# A minibinder for an acyl-CoA thioesterase

A lone tyrosine stands where a strand gives way to a loop in this site on an acyl-CoA thioesterase from Acidobacteriota. Charged and hydrophobic residues alternate along the strand before it, and two histidines lie on a neighboring face of the sheet.

Target, possibly one domain of the protein: MSFQHPIAVRFRDLDALQHVNNAVTVTYLETARFAWWKLYLQDRPFEAEGFLIARIEVDYKKPILLTHDVRIEIHITHIGTKSFHLSYRIFDAKSGDTLARALTVQVMFDFALFTSKPLSTQAITWLESQR

Starting binder: MVTKEEFRKELEKYRDRRMKQLKGKQIIIYMSFDGIEIDLDRKENLDEYVDALFKYIGDPEFLEDYAKFLKEN

Structure prediction before any mutation:
């Protein structure tokens, strides 16, 4: 079973057309990604094995509505030496409809030194177990 | 080691393939290291992204791996 995370769509997320704003949709990806990465991090702070986002790609298929039961699936599409890539499906759990697809590139980063760093052996092992 | 020009070429090819694949696609958000929303149809934005990526992340091993991913997908 792939990872899924529910998203609580709020009235304040909507634009004048009663659709979730495209920029807000990007924040839903972050919510799901952090919840997913926290399964690995457990009680450690994000900075212990943190990352920057080098790229986000979003394909908006259908408007996201307040009435949708929104969930986000996350899949690992690539594991590099210093980075990993995720794909996302944002969908309505009531209908099964895909509302958006996305891709992000995470680059592991040492925030104290402000430079990229390799994935730890532990992180690679965990990422491989989640594929 | 991948050069900036080689990386740009691979990214352009990748963008072109994705644009063809994404029937009905309305917006591709292509964000730089600084989180800038970028319209992929504009060459200036792609150049700006590549410049920022090489300047701020700059790691040859990461860039080589990323270029390989772009080429293969």
């Amino acid at each position: 079973m792939s990872f899924q995370h529910p998203i609580a769509v709020r009235f304040r997320d909507l634009d004048a057309l009663q659709h979730v704003n495209n920029a807000v949709t990007v924040t839903y990806l972050e919510t799901a990604r952090f919840a997913w990465w926290k399964l690995y991090l457990q009680d450690r702070p994000f900075e212990a094995e943190g990352f920057l986002i080098a790229r986000i790609e979003v394909d908006y298929k259908k408007p996201i509505l307040l009435t949708h039961d929104v969930r986000i699936e996350i899949h690992i599409t690539h594991i590099g030496t210093k980075s990993f890539h995720l794909s996302y499906r944002i969908f309505d759990a009531k209908s099964g409809d895909t509302l958006a697809r996305a891709l992000t590139v995470q680059v592991m980063f040492d925030f104290a030194l402000f430079t990229s760093k390799p994935l730890s052996t532990q992180a690679i092992t965990w990422l491989e177990s989640q594929r | 080691m991948v050069t900036k020009e080689e990386f740009r070429k691979e990214l352009e090819k990748y963008r072109d393939r994705r644009m063809k694949q994404l029937k009905g696609k309305q917006i591709i958000i292509y964000m730089s290291f600084d989180g800038i929303e970028i319209d992929l149809d504009r060459k200036e934005n792609l150049d700006e992204y590549v410049d920022a990526l090489f300047k701020y992340i700059g790691d040859p091993e990461f860039l080589e791996d990323y270029a390989k991913f772009l080429k293969e997908n």

Every structure and binding outcome here is computed, not measured.

The 73-residue binder initially sets Y14, R18 and L22 against target R55, E57 and D59. Its third helix lays F62, Y66 and F69 across the sheet around target V105 and H85. Each trial alters the best design so far, called the reference.

## 1. K25F, Q26D and M31G

With K25F, Q26D and M31G in the binder's first strand, predicted binding improves. K25 only grazed target D59, whereas F25 lies against target Y60 through P63, whose ring and lysine stems suit an aromatic partner. D26 hydrogen-bonds to target N22, unlike the earlier glutamine, while position 31 stays marginal.

The backbones of binder residues 25 and 26 now pair with target Y60, and that of I28 with target V58. The gain plausibly comes from this strand pairing, though no substitution is isolated. All three enter the reference.

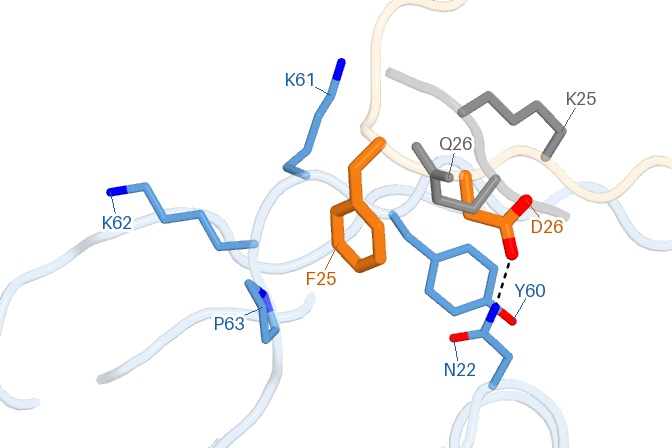
K25F and Q26D near target N22 and Y60 to P63, with the old binder laid onto the new pose (old side chains gray, new orange, target blue). The close-ups each come from a single predicted structure, whose polar contacts are dashed; the text follows the consensus of the predictions, so the two can differ.

## 2. L22Y, I29R and D65L

In models of the complex, the L22Y, I29R, D65L variant binds far less favorably than the reference and has no reliable pose. Binder L22 and I29 rested on target D59 and E57. Leucine cannot reproduce the hydrogen bond from binder D65 to target H78, one possible cost.

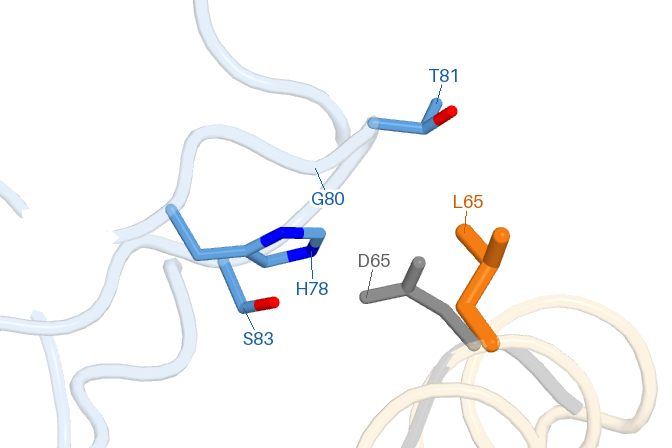
D65L near target H78 and T81, overlaid on the earlier pose.

## 3. K23E, E37D and Y49W

For K23E, E37D and Y49W, predicted affinity falls sharply, leaving the placement uncertain. Binder Y49 hydrogen-bonded to the backbone of target A54, a bond that bulky tryptophan may not reach. Shortening E37 could weaken its packing on target I56, and E23 puts an acid near target D59.

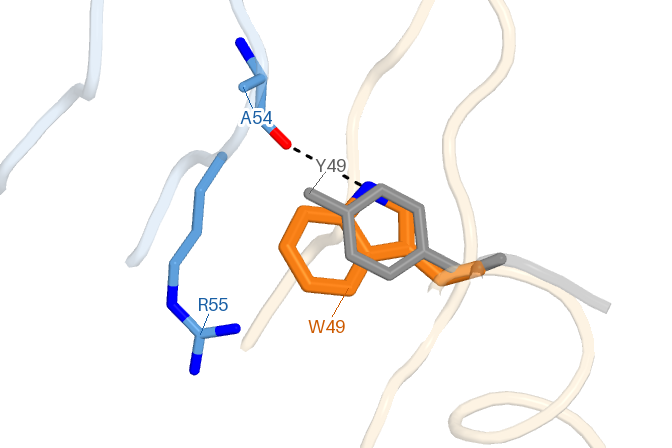
Y49W beside target A54 and R55.

## 4. D26Q, S32D and F33Y

As for D26Q, S32D and F33Y, modelled binding suffers and no pose is dependable. Binder D26 bonded to target N22, S32 to the backbone of target I53, and F33 leaned on target F114. A charge at 32 or a hydroxyl at 33 may sit poorly in such hydrophobic surroundings.

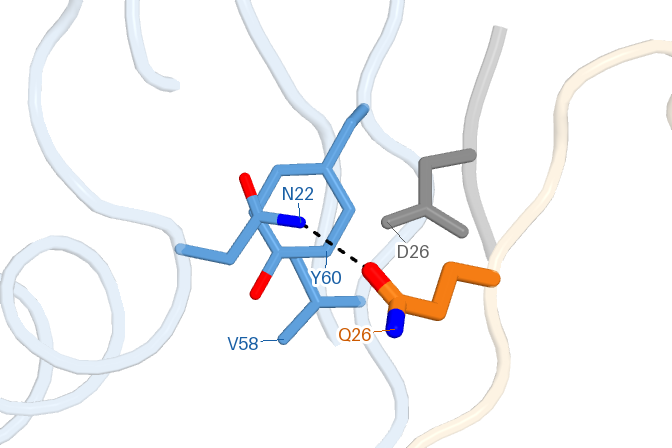
D26Q with target N22, V58 and Y60.

## 5. Y14W and I29V

The Y14W, I29V variant is computed to bind less favorably, without a clear docking arrangement. From the first helix, binder Y14 hydrogen-bonded to both target R55 and E57. Tryptophan lacks a hydroxyl that can both donate and accept, and valine offers E57 less surface than I29 did. Either could matter.

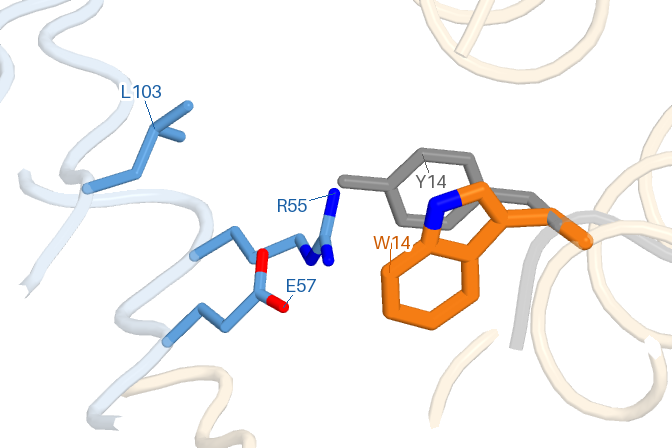
Y14W near target R55, E57 and L103.

## 6. I28M, S32I and Y66F

Expected affinity drops with I28M, S32I and Y66F, and the pose becomes doubtful. Binder I28 paired with target V58 and packed on Y60, and methionine may support a strand less well than a branched residue. The other substitutions remove hydroxyls from binder positions that bonded to target I53 and R55.

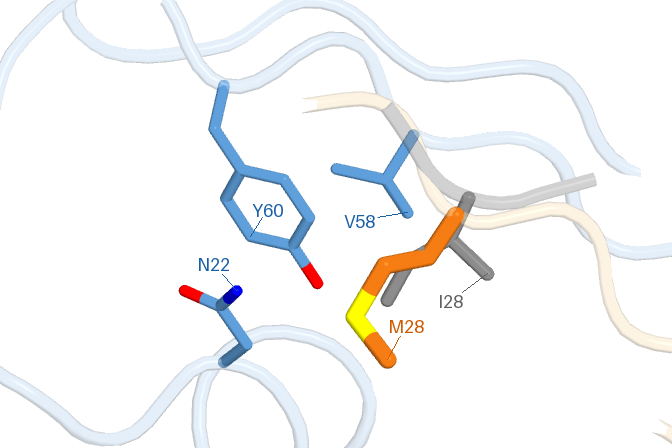
I28M among target N22, V58 and Y60.

## 7. D34S, F62P and D65E

With D34S, F62P and D65E, predicted binding suffers greatly and no convincing complex forms. Binder D34 was peripheral, but F62 covered target S83 and V107. Proline removes that ring and may distort the third helix, while a longer acid at 65 could overshoot target H78.

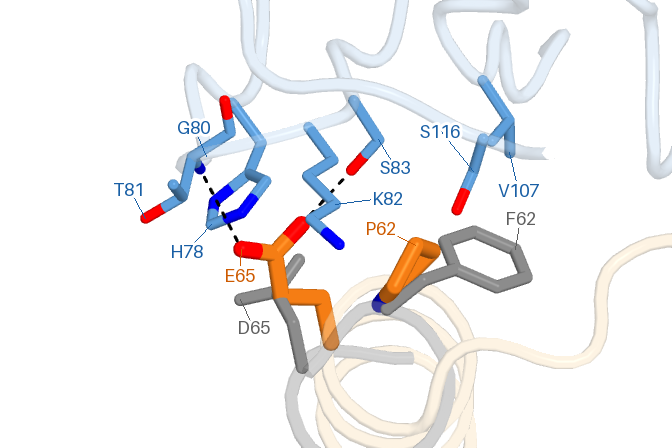
D65E and F62P near target H78, S83 and V107.

## 8. F25K and Y49F

In the modelled complex, the F25K, Y49F variant binds much less favorably and cannot be placed with confidence. The first substitution withdraws the ring from target Y60 through P63. The second deletes the hydroxyl facing the backbone of target A54. Both are plausible losses, and their shares are unknown.

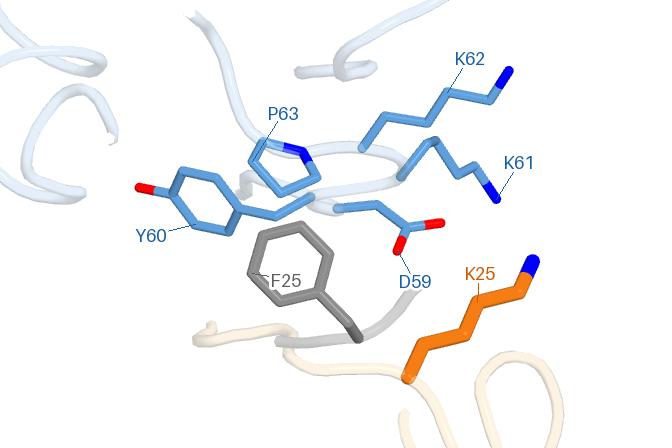
F25K beside target Y60 to P63, overlaid on the earlier pose.

## 9. D26Q and Y30A

For D26Q and Y30A, predicted affinity is about level, so the reference stays. Binder Q26 keeps the contacts with target N22 and Y60, and A30 keeps the backbone bond to target I56. Neither original side chain appears essential, which points toward S32D or F33Y as the difficulty in trial 4.

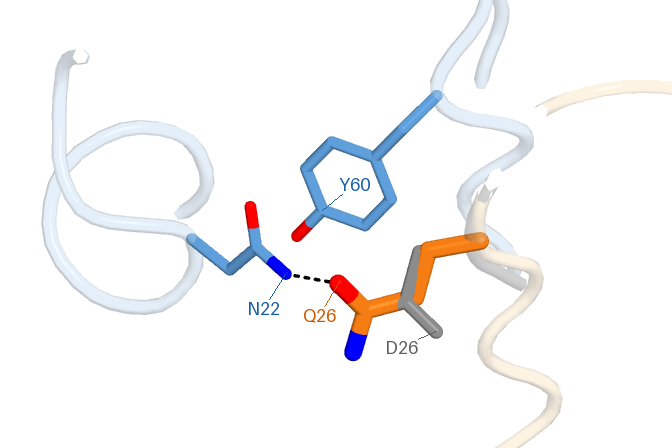
D26Q beside target N22 and Y60.

## 10. I28L, Y49L and Y66L

When I28L, Y49L and Y66L are combined, computed binding weakens greatly and the pose is unresolved. Leucine can replace neither the bond from binder Y49 to target A54 nor that from Y66 to target R55. At 28, it also shifts the branch point of a side chain that rested on target Y60.

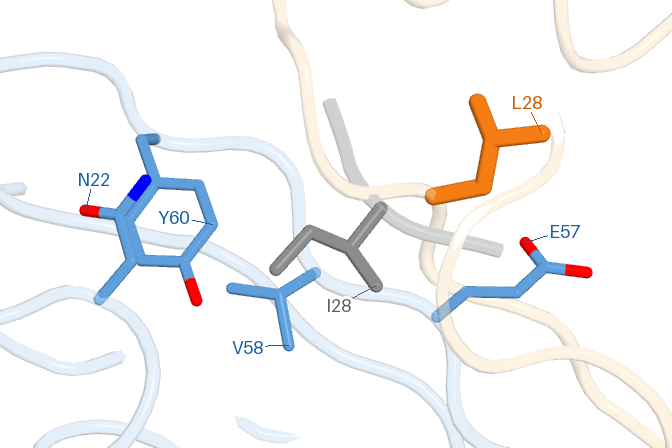
I28L near target V58 and Y60, overlaid on the earlier pose.

## 11. G24Y and I29N

The G24Y, I29N variant is predicted to bind far less favorably, with no trustworthy pose. The backbone of binder G24 bonded to target D59, perhaps in a loop shape that is easiest for glycine. Asparagine is also a poorer strand former than the isoleucine that lay against target E57.

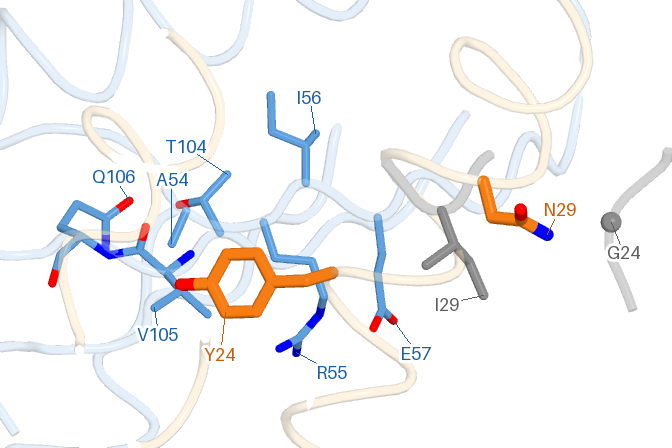
I29N and G24Y with target A54 to E57 and V105, overlaid on the earlier pose.

## 12. K23V and L70K

Modelled affinity declines steeply with K23V and L70K, and the binder's position is uncertain. Binder K23 only brushed target D59 and K61, as L70 did target R55. These faint contacts do not explain the result.

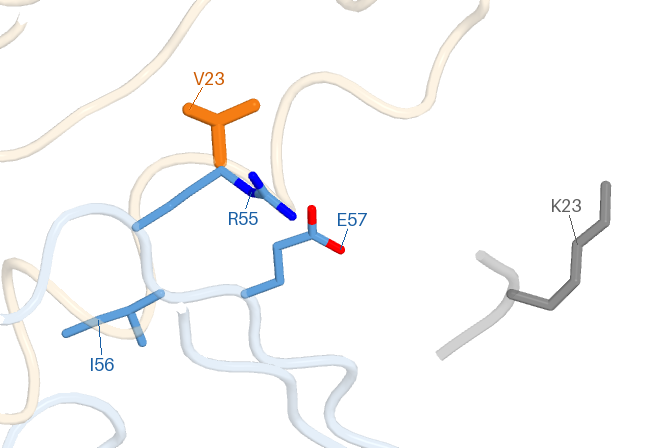
K23V with target R55, I56 and E57, overlaid on the earlier pose.

## 13. G24E, Y49S and E61N

As for G24E, Y49S and E61N, predicted binding suffers badly and yields no firm pose. Glutamate replaces the flexible binder glycine next to acidic target D59. Serine keeps a hydroxyl at 49 but probably cannot reach target A54, and the shorter N61 may lose the bond to target T81.

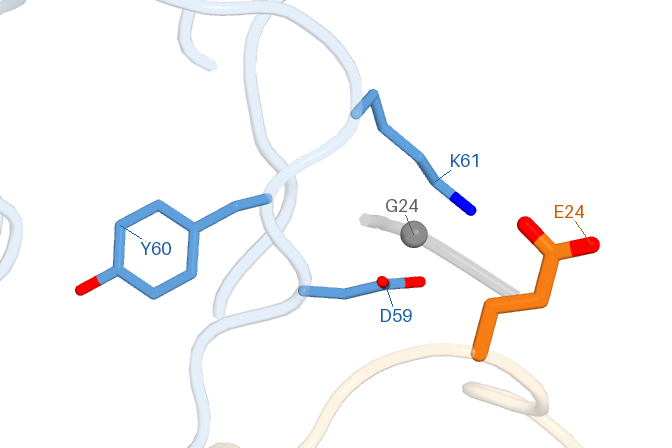
G24E near target D59, Y60 and K61, overlaid on the earlier pose.

## 14. L22H, S32W and F69Y

In models, the L22H, S32W, F69Y variant binds about as favorably as the reference, which is retained. Binder H22 largely lets go of target D59, while Y69 touches target H78 as well as H85. W32 gives up serine's bond to target I53 but keeps its backbone pairing with A54 and reaches I56. Added packing may offset the losses.

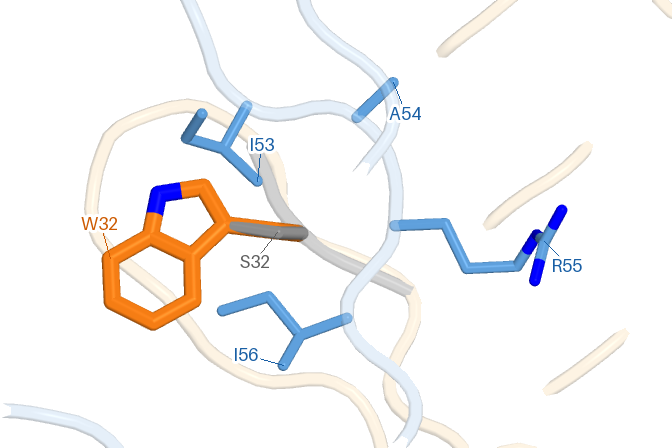
S32W against target I53, A54 and I56.

## 15. D26N, I29R and F33M

For D26N, I29R and F33M, expected affinity is lower and the pose unreliable. Since glutamine serves at binder position 26, losing the charge near target N22 is an unlikely cause. Suspicion falls more on replacing I29, against target E57, or the F33 ring, against target F114.

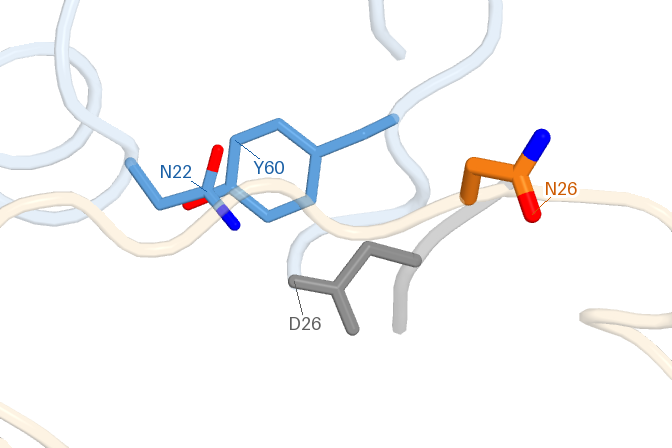
D26N near target N22 and Y60, overlaid on the earlier pose.

## 16. K23M, F69W and L70R

With K23M, F69W and L70R, computed binding deteriorates markedly, and no placement is secure. Binder K23 made little contact. Tryptophan may be too large where F69 met target H85, although tyrosine fits, and R70 could bring a like charge toward target R55.

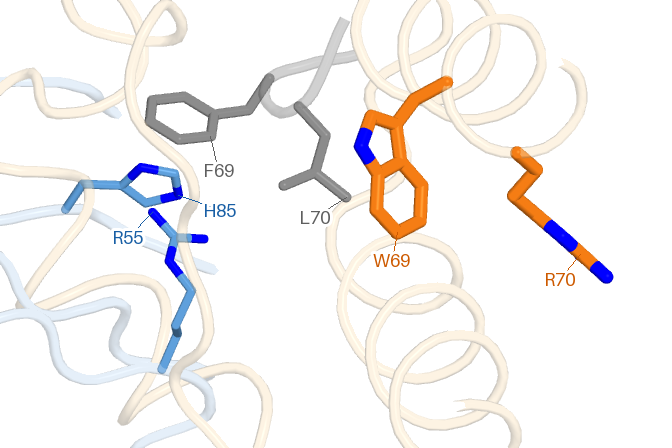
F69W and L70R near target H85 and R55, overlaid on the earlier pose.

## 17. R15H and Y30R

The R15H, Y30R variant is predicted to bind far more favorably and becomes the reference. Binder position 15 has no steady target contact before or after. R30 keeps the backbone bond to target I56 and adds packing there, plausibly through its long aliphatic stem.

Binder I27, I28 and F33 gain contacts with target D59, N22 and A54, while Y14 and S32 lose their bonds to target R55 and I53. The strand seems to settle differently, but neither substitution can be credited alone.

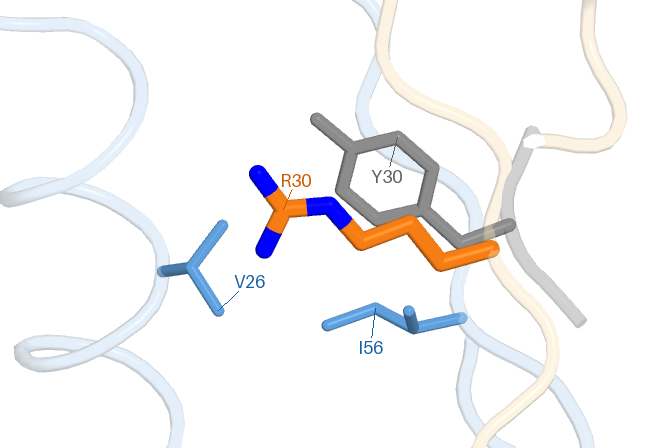
Y30R beside target V26 and I56.

## 18. K20E, K23P and R42K

Predicted affinity falls with K20E, K23P and R42K. Binder positions 20 and 42 stay clear of the target. In the current reference, the K23 backbone bonds to target D59, and proline, which has no amide hydrogen, loses that bond. This is the likeliest cost, and renewed packing of binder Y14 on target E57 does not make up for it.

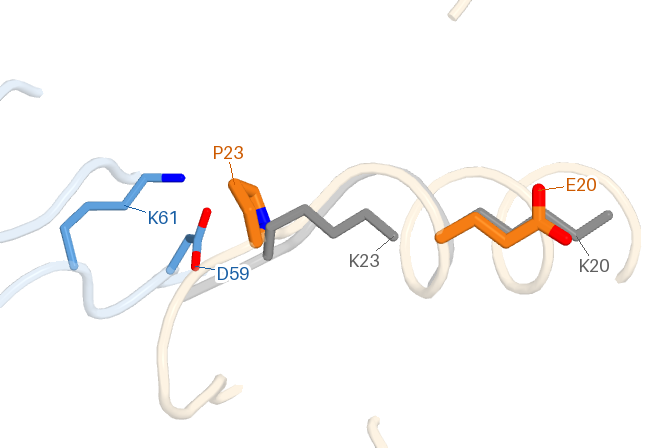
K23P and K20E with target D59 and K61.

## 19. Y14A, D34Y and D65Q

As for Y14A, D34Y and D65Q, modelled binding suffers heavily and the pose shifts. Binder A14 no longer reaches target R55 or E57, and Q65 leaves target H78. Y34 meets target L52, whereas D34 touched F114, and binder Y56 also loses F114. Releasing both helical anchors may be what lets the binder slide.

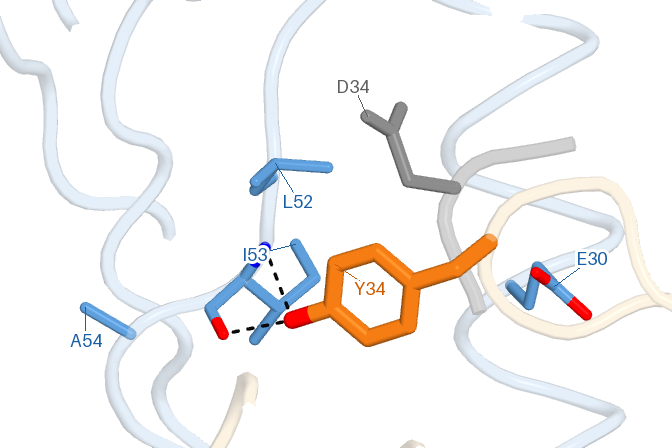
D34Y near target L52, I53 and A54, with the old binder laid onto the new pose.

## What the target asks of a binder

The best design is that of trial 17. It carries R15H, K25F, Q26D, Y30R and M31G, and its confidently modelled complex is predicted to bind far better than the start.

Final binder: MVTKEEFRKELEKYHDRRMKQLKGFDIIIRGSFDGIEIDLDRKENLDEYVDALFKYIGDPEFLEDYAKFLKEN

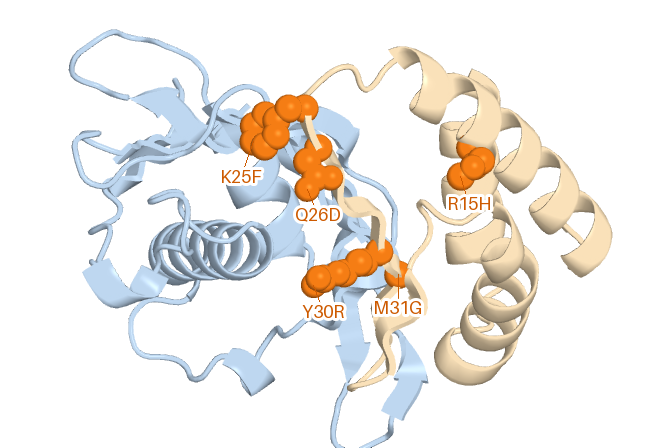
The final complex, with the target pale blue, the binder pale orange and side chains changed from the start as orange spheres.

The predictions favor a binder strand whose backbone pairs with target I56, V58 and Y60. Along it they favor an aromatic ring at binder 25, a hydrogen-bonding side chain at 26, isoleucines at 28 and 29, and arginine at 30, tested together with H15. The preceding loop, with glycine at 24, bonds to target D59 through its backbone.

Around this strand, binder Y14 and R18 engage target E57, and Y49 reaches the A54 backbone. Binder F62 covers target V105 and V107, and phenylalanine or tyrosine at 69 meets H85. Binder D59 forms a salt bridge with target K82, and D65 bonds to target H78.

The models disfavor variants with proline at 23 or 62, a side chain at 24, or replacements for Y14, I28, I29, F33, Y49, D65 or Y66. Because substitutions always come in groups, these are cautions about combinations, and the cost of any one remains an inference.